# A minibinder against a MarR-type helix-turn-helix protein

A proline sits exposed on a helix at this binding site, offering a small nonpolar ring with a lysine and an arginine about a turn further along. The target is an HTH marR-type domain-containing protein from Actinomycetes, and the binder is a helical miniprotein of 63 residues. Every structure and binding outcome here is computed, and nothing has been measured.

Target sequence: MSDDATTHSTRTRRSRADGARPDAPPPGADEDVPGALEAMICFDIYSASRNLTSVYRPLLDALGLTYPQYLVMRVLWCQGERTVRELVDEIQLDYGTLSPLLKRLEAAGLVDRRRRADDERSVLVSLTAKGAELQERSTQVPDAIGAALDLTPEESADLRRLLHKVSANTLRAAH

Starting binder: NEIVKYFQNMMKMEVYLDDLDAYKRNGGGDDDEELKKDIEEMEKELKEYFGEENLEELKKLMS

Predicted structure:
Amino acid sequence: MSDDATTHSTRTRRSRADGARPDAPPPGADEDVPGALEAMICFDIYSASRNLTSVYRPLLDALGLTYPQYLVMRVLWCQGERTVRELVDEIQLDYGTLSPLLKRLEAAGLVDRRRRADDERSVLVSLTAKGAELQERSTQVPDAIGAALDLTPEESADLRRLLHKVSANTLRAAH
Amino acid sequence: NEIVKYFQNMMKMEVYLDDLDAYKRNGGGDDDEELKKDIEEMEKELKEYFGEENLEELKKLMS
Repeated sequence: MSDDATTHSTRTRRSRADGARPDAPPPGADEDVPGALEAMICFDIYSASRNLTSVYRPLLDALGLTYPQYLVMRVLWCQGERTVRELVDEIQLDYGTLSPLLKRLEAAGLVDRRRRADDERSVLVSLTAKGAELQERSTQVPDAIGAALDLTPEESADLRRLLHKVSANTLRAAH
Repeated sequence: NEIVKYFQNMMKMEVYLDDLDAYKRNGGGDDDEELKKDIEEMEKELKEYFGEENLEELKKLMS
């Protein structure tokens, strides 16, 4: 078994004092560069995340939505009225996350919440007219993300699997 | 499983940070007490999952 991970320490780098000269390309083994392969991978993941956010964030901002809010709206647009439990199951957010999220959506006038008289723990969530009308403008988001990623279905599946693996491994190392 | 738990907590981070931003903008708006309770409950859960040091680093990174 030669699989001991040593990567848990890469996140302990503090916010950077900018030690590299701003106007010069760094030489290879510059002492301001972390100098480890895992640092190069961390930079690639960070850079890709920032670049992807720059694609979708303006589109979601134009809709007035955060990403978790967008996920909820997608389910309601595609499937109609759902209970909170059904939303939990489909999006895999727990009640403690979903409840505040729905309050924000209701405050924005995009959804209505209605408690069932026979089961106060069973809350129905439905689109308002404003929420339903937003769907027309939302189709740009998956199109833009898909175009920006430009991955085959196989590449997309592999990337997702590897990112989930890295995320799970690093959390395990931190525990 | 662990991947699902990670996803859930990253989404909770997003909701938590959005509520923090709403709290700052309201500056004591009409729903402050309920919003503050939601923020505190999510913060407790995020501390349990990520650990206090990691949570503070994530808040800086994601802000």

That proline is the target's P100, and the starting binder meets it with V15 from its first helix and with D38 and M42 from its second. The binder's M11 lies against the target's Y67, P68 and L93. Each mutant is built on the running best and compared with it.

## The second helix and the target's G96

Where E to R at position 41 is made, the binder's predicted affinity climbs. The glutamate has no lasting contact with the target, whereas the arginine rests against the target's G96 and hydrogen bonds to its backbone. Glycine leaves the main chain accessible, which probably suits a long hydrogen bond donor. This mutant becomes the running best.

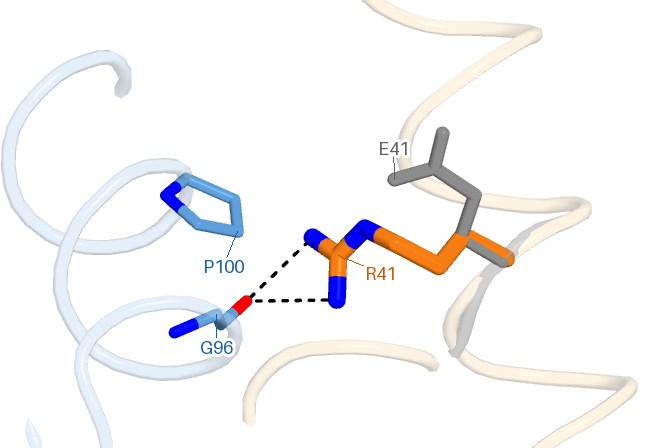
E to R at position 41, with the old side chain in gray, the new one in orange and the target's G96 and P100 in blue. Throughout, dashed lines are the polar contacts of just the one model drawn; the discussion ignores those that don't recur across predictions.

## The first helix and the N terminus

If D to H at position 18 is introduced, binding is predicted to weaken sharply. The aspartate sits against the target's T66 and hydrogen bonds to its Q69. With histidine, the binder cannot be placed reliably, so the new contacts are unknown. A larger, mostly neutral ring may be a poor stand-in for a compact carboxylate, and D18 stays.

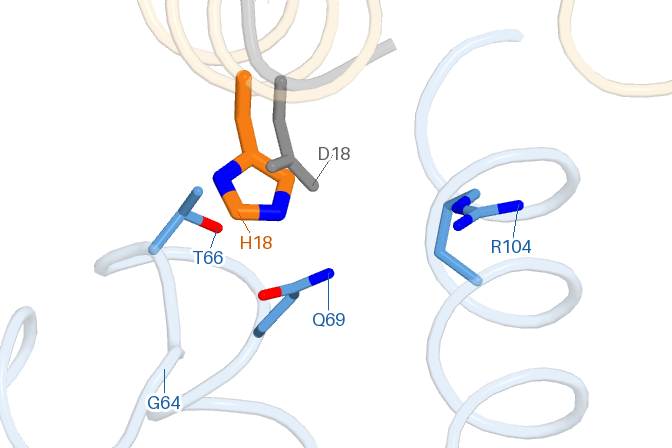
D to H at position 18, with the target's G64, T66, Q69 and R104.

Following K to Q at position 12, the modelled complex shows essentially unchanged binding. The lysine forms a salt bridge with the target's D94 and leans on its T97. Glutamine gives up the bridge but keeps touching T97 and hydrogen bonds to it, so one polar interaction may offset the other. The running best keeps K12.

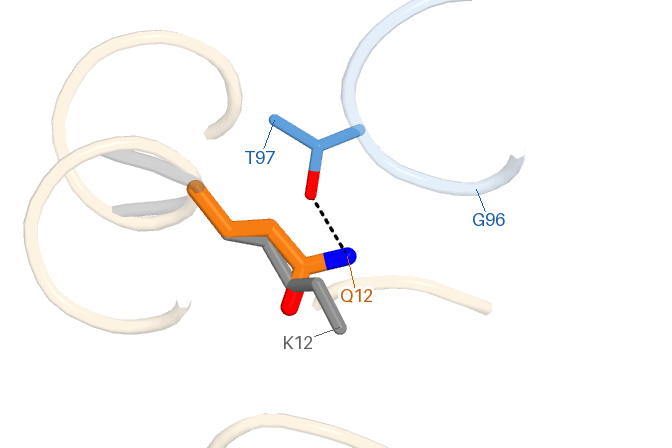
K to Q at position 12, with the target's G96 and T97.

Where N to K at position 1 is made, predicted affinity slips. Neither residue holds a steady contact with the target, so the interface does not explain the loss. The substitution is dropped.

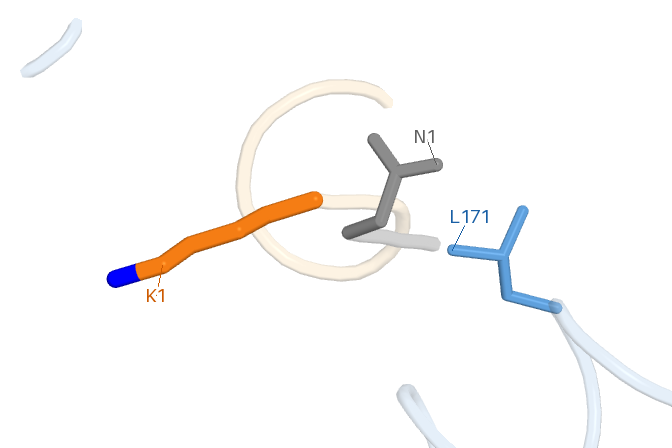
N to K at position 1, with the target's L171.

If E to R at position 14 is introduced, binding is expected to become much weaker. The glutamate pairs with the target's R57 and lies against its P68, while the arginine mutant has no dependable pose. Reversing the charge plausibly turns attraction to R57 into repulsion. E14 is retained.

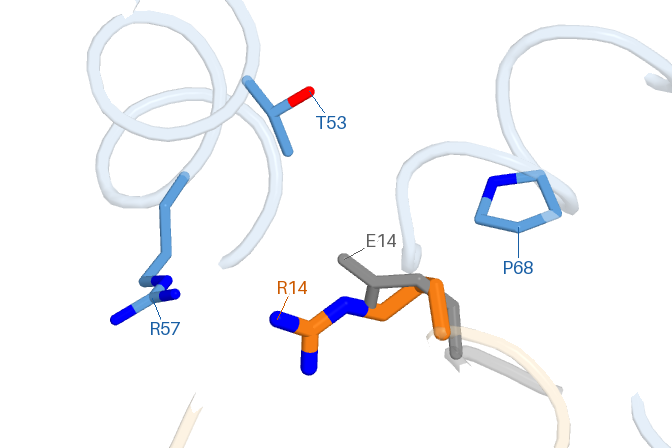
E to R at position 14, with the target's T53, R57 and P68.

## The second helix at the target's P100 and K103

Following D to P at position 38, the complex shows severely impaired binding in the prediction. The aspartate touches the target's P100 and forms a salt bridge with its K103, and with proline the binding mode becomes uncertain. Proline removes the charge and, lacking a backbone amide hydrogen, may also distort the helix. This mutant cannot separate those effects, and D38 stays.

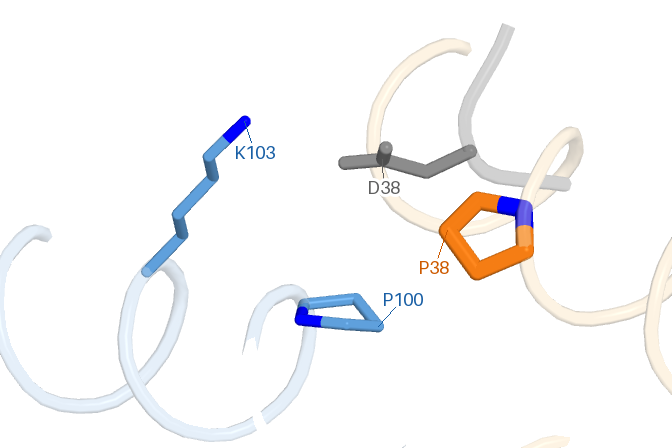
D to P at position 38, with the target's P100 and K103.

## The C terminus

Where M to H at position 62 is made, predicted affinity is roughly preserved. Neither side chain engages the target from this spot on the binder's third helix, which fits the lack of effect. The running best is unchanged.

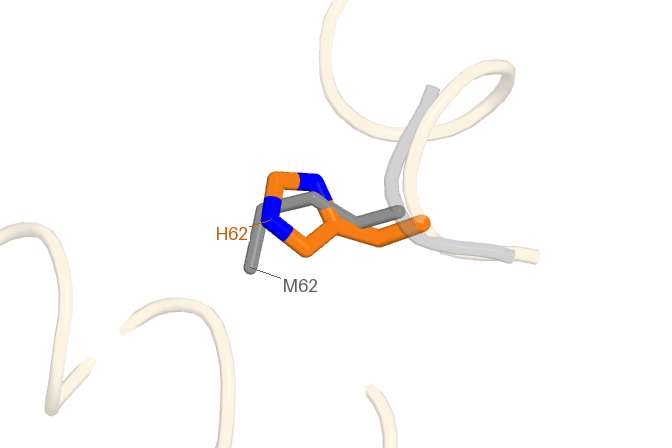
M to H at position 62, with no target residue near enough to draw.

## Along the first helix

If Q to R at position 8 is introduced, binding is predicted to weaken. The glutamine lies against the target's Q92 and hydrogen bonds to its backbone, whereas the arginine only grazes the target's Q92 and L93. Arginine can also donate hydrogen bonds, but its length or shape seems unsuited to this loop. Q8 is kept.

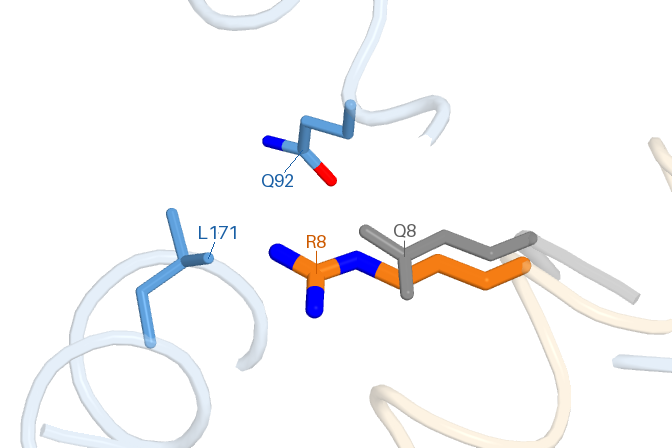
Q to R at position 8, with the target's Q92 and L171.

Following Y to M at position 6, the modelled complex binds about as well as before. The tyrosine has no persistent target contact, and the methionine merely brushes the target's L171, apparently too lightly to matter. Y6 remains.

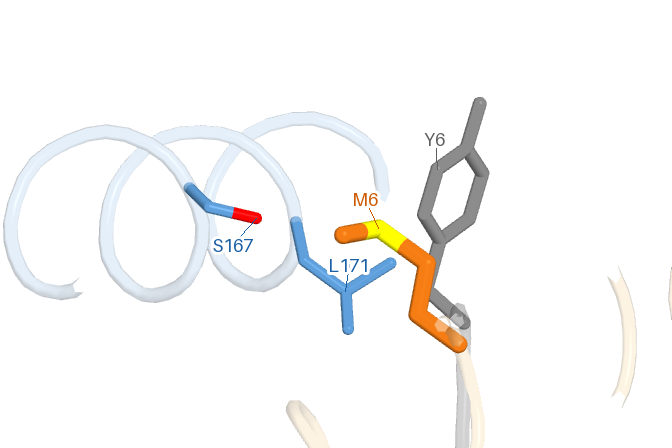
Y to M at position 6, with the target's S167 and L171.

Where D to W at position 19 is made, computed affinity falls. The aspartate forms a salt bridge with the target's R104, and the tryptophan mutant has no trustworthy placement. The charge pair is necessarily lost, but the large, rigid indole may simply be too bulky here. The substitution is not carried forward.

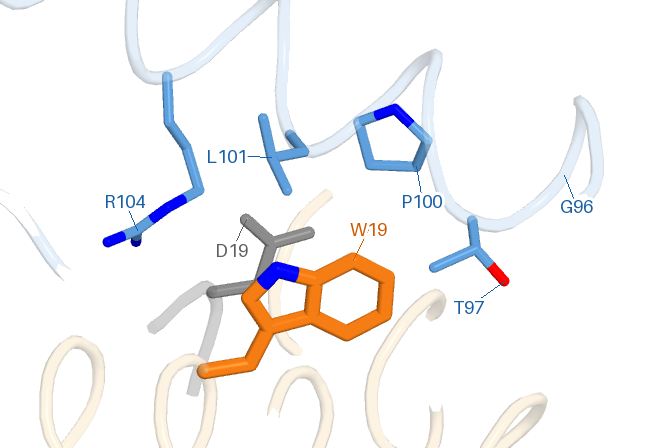
D to W at position 19, with the target's G96, T97, P100, L101 and R104.

If D to A at position 18 is introduced, predicted binding drops steeply, and the pose again becomes unreliable. Alanine cannot reproduce the aspartate's hydrogen bond to the target's Q69 and offers less surface to its T66. Since both a smaller and a larger replacement fare badly, the carboxylate itself probably matters. D18 stays.

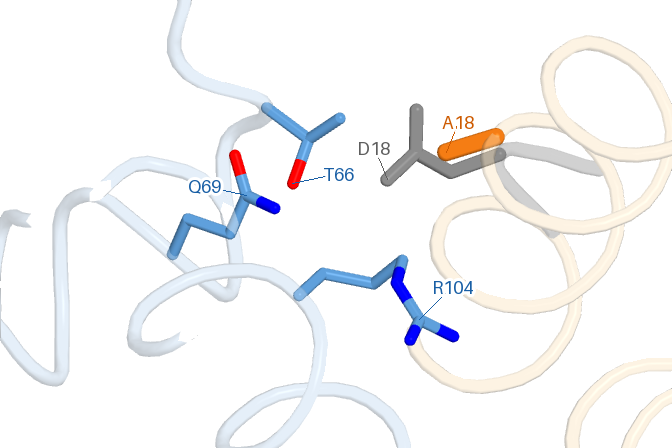
D to A at position 18, with the target's T66, Q69 and R104.

Following E to Y at position 14, the complex is predicted to bind far more weakly. The glutamate's contacts with the target's R57 and P68 give way to a pose too uncertain to read. Tyrosine is neutral, so repulsion cannot account for both substitutions at this position. Loss of the acid or added bulk would fit both, and E14 is retained.

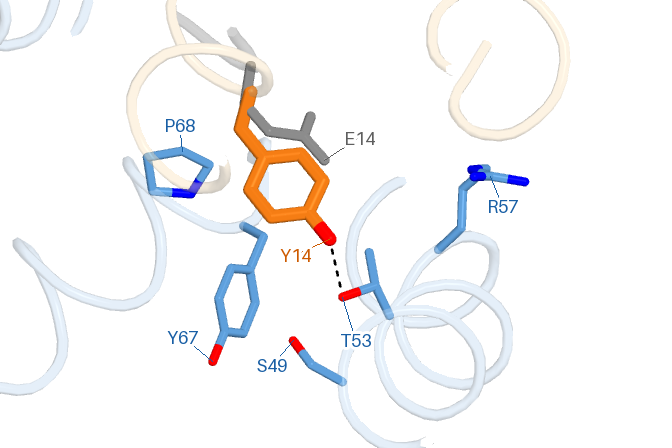
E to Y at position 14, with the target's S49, T53, R57, Y67 and P68.

## The second helix at position 38

Where D to T at position 38 is made, predicted affinity falls a long way, and the binder has no well-defined placement. Threonine is close to aspartate in size but cannot form the salt bridge with the target's K103. It shares the missing charge with proline, making that a likely common cause, though neither residue favors a helix. D38 stays.

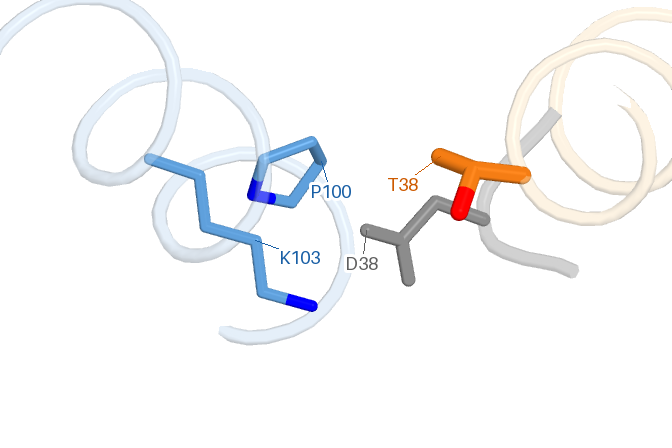
D to T at position 38, with the target's P100 and K103.

## The third helix

If L to E at position 61 is introduced, binding is predicted to improve. Neither residue makes a steady target contact in this comparison, so the contacts leave the gain unexplained. The target's R50 is nearby, and a longer-range attraction is one possibility. This mutant becomes the running best, carrying R41 and E61.

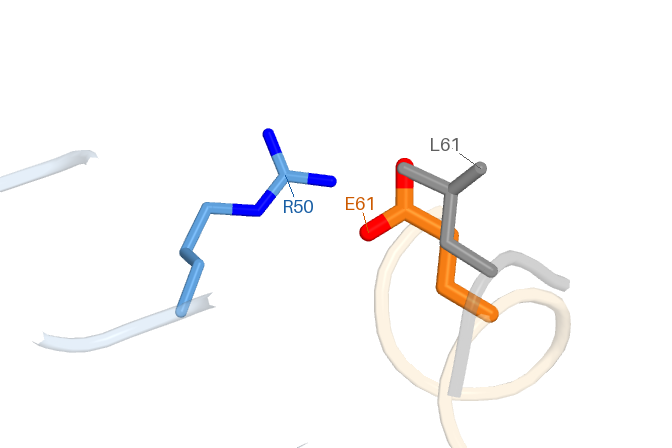
L to E at position 61, with the target's R50.

## The first helix between the target's Q92 and R104

Following V to L at position 4 together with D to L at position 19, the modelled complex shows improved binding. The binder's V4 skims the target's Q92, while L4 has no steady contact. D19 touches and pairs with the target's R104, while L19 lies against both its P100 and R104. Leucine is smaller and more flexible than tryptophan, and may suit the proline ring and the arginine's nonpolar stem.

Other contacts rearrange too. The binder's D18 gains a salt bridge with the target's R104, its A22 meets the same arginine, and its N1 reaches the target's T170. The binder's V15 and M42 lose touch with the target's P100. Neither substitution is tested alone, so the gain belongs to the pair, and both enter the running best.

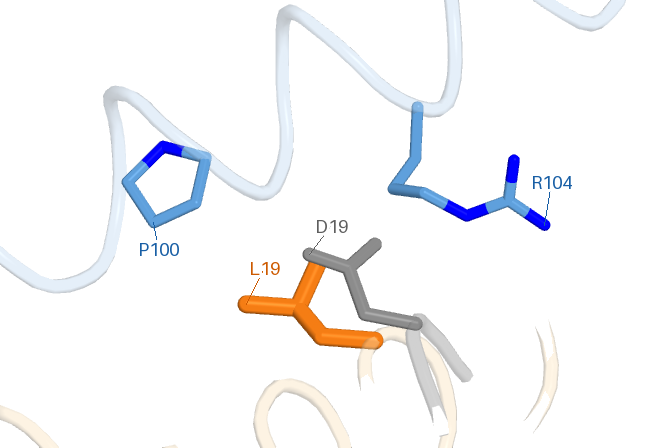
D to L at position 19, with the target's P100 and R104.

Where F to Y at position 7 is made, predicted affinity rises. The phenylalanine has only glancing contact with the target's S49 and Y67. Tyrosine hydrogen bonds to the backbone of the target's I91 and rests against its Q92, so the added hydroxyl probably anchors the ring. The binder's L4 also settles against that Q92, while its N1 leaves the target's T170. This mutant becomes the running best.

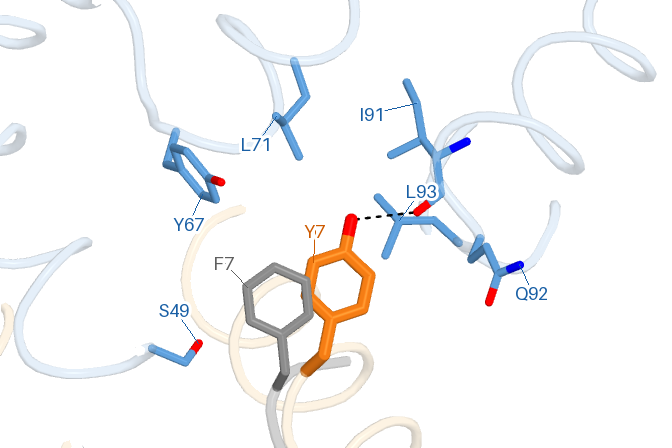
F to Y at position 7, with the target's S49, Y67, L71, I91, Q92 and L93.

If Y to L at position 6 is introduced, binding is expected to stay about the same. Neither side chain holds a target contact, although the pose shifts and the binder's N1 comes to touch the target's L171. As with methionine, the position seems tolerant, and Y6 stays.

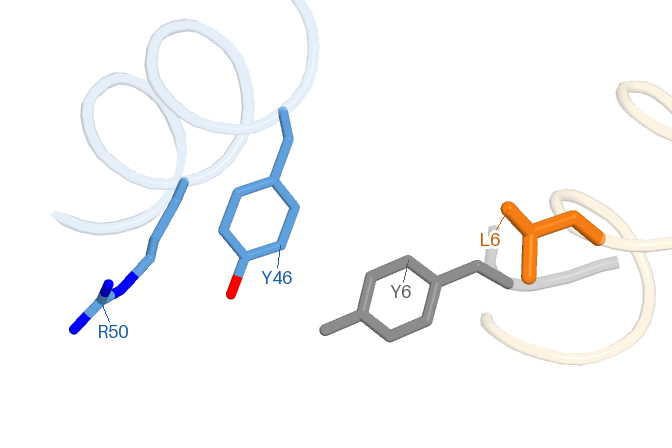
Y to L at position 6, with the target's Y46 and R50.

## The complex as a whole

The best design overall carries L4, Y7, L19, R41 and E61. It is predicted to bind far better than the starting binder, with a confidently modelled interface.

Final binder: NEILKYYQNMMKMEVYLDLLDAYKRNGGGDDDEELKKDIERMEKELKEYFGEENLEELKKEMS

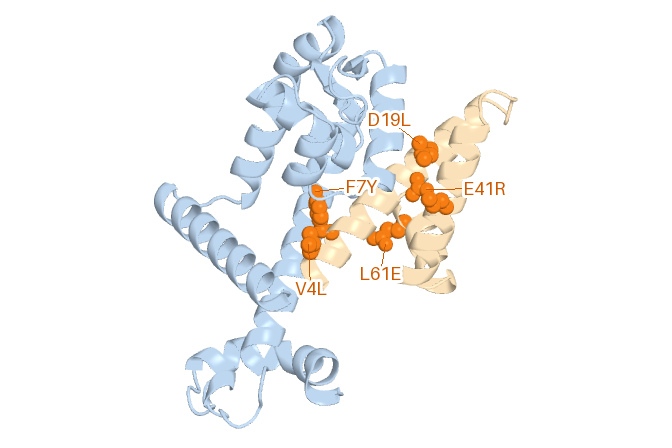
The whole final complex, with the target in pale blue, the binder in pale orange and the side chains that differ from the start as orange spheres.

In this model the binder's E61 does form a salt bridge with the target's R50. The binder's E14 and D38 still touch the target's P68 and P100 respectively, but their earlier salt bridges are not evident, so explanations resting on those bridges remain tentative.

## What the target wants

The predictions favor a nonpolar center, with the binder's M11 and V15 covering the target's Y67, P68, L93, T97 and L101, though neither position is varied here. Leucine at binder position 19, adopted together with L4, extends that surface over the target's P100 and R104.

Around the center they favor acids facing the target's basic residues: the binder's E14 near R57, D18 by T66 and R104, D38 and the untested E34 by K103, and E61 by R50. They also favor donors that reach the target's backbone, namely the binder's Y7 to I91, Q8 to Q92 and R41 to G96. Binder position 12 accepts lysine or glutamine, and positions 6 and 62 tolerate the substitutions tried.

The predictions argue most strongly against replacing the binder's acids at 14, 18 and 38. They also disfavor tryptophan at 19, arginine at 8 and, for reasons the contacts do not reveal, lysine at 1.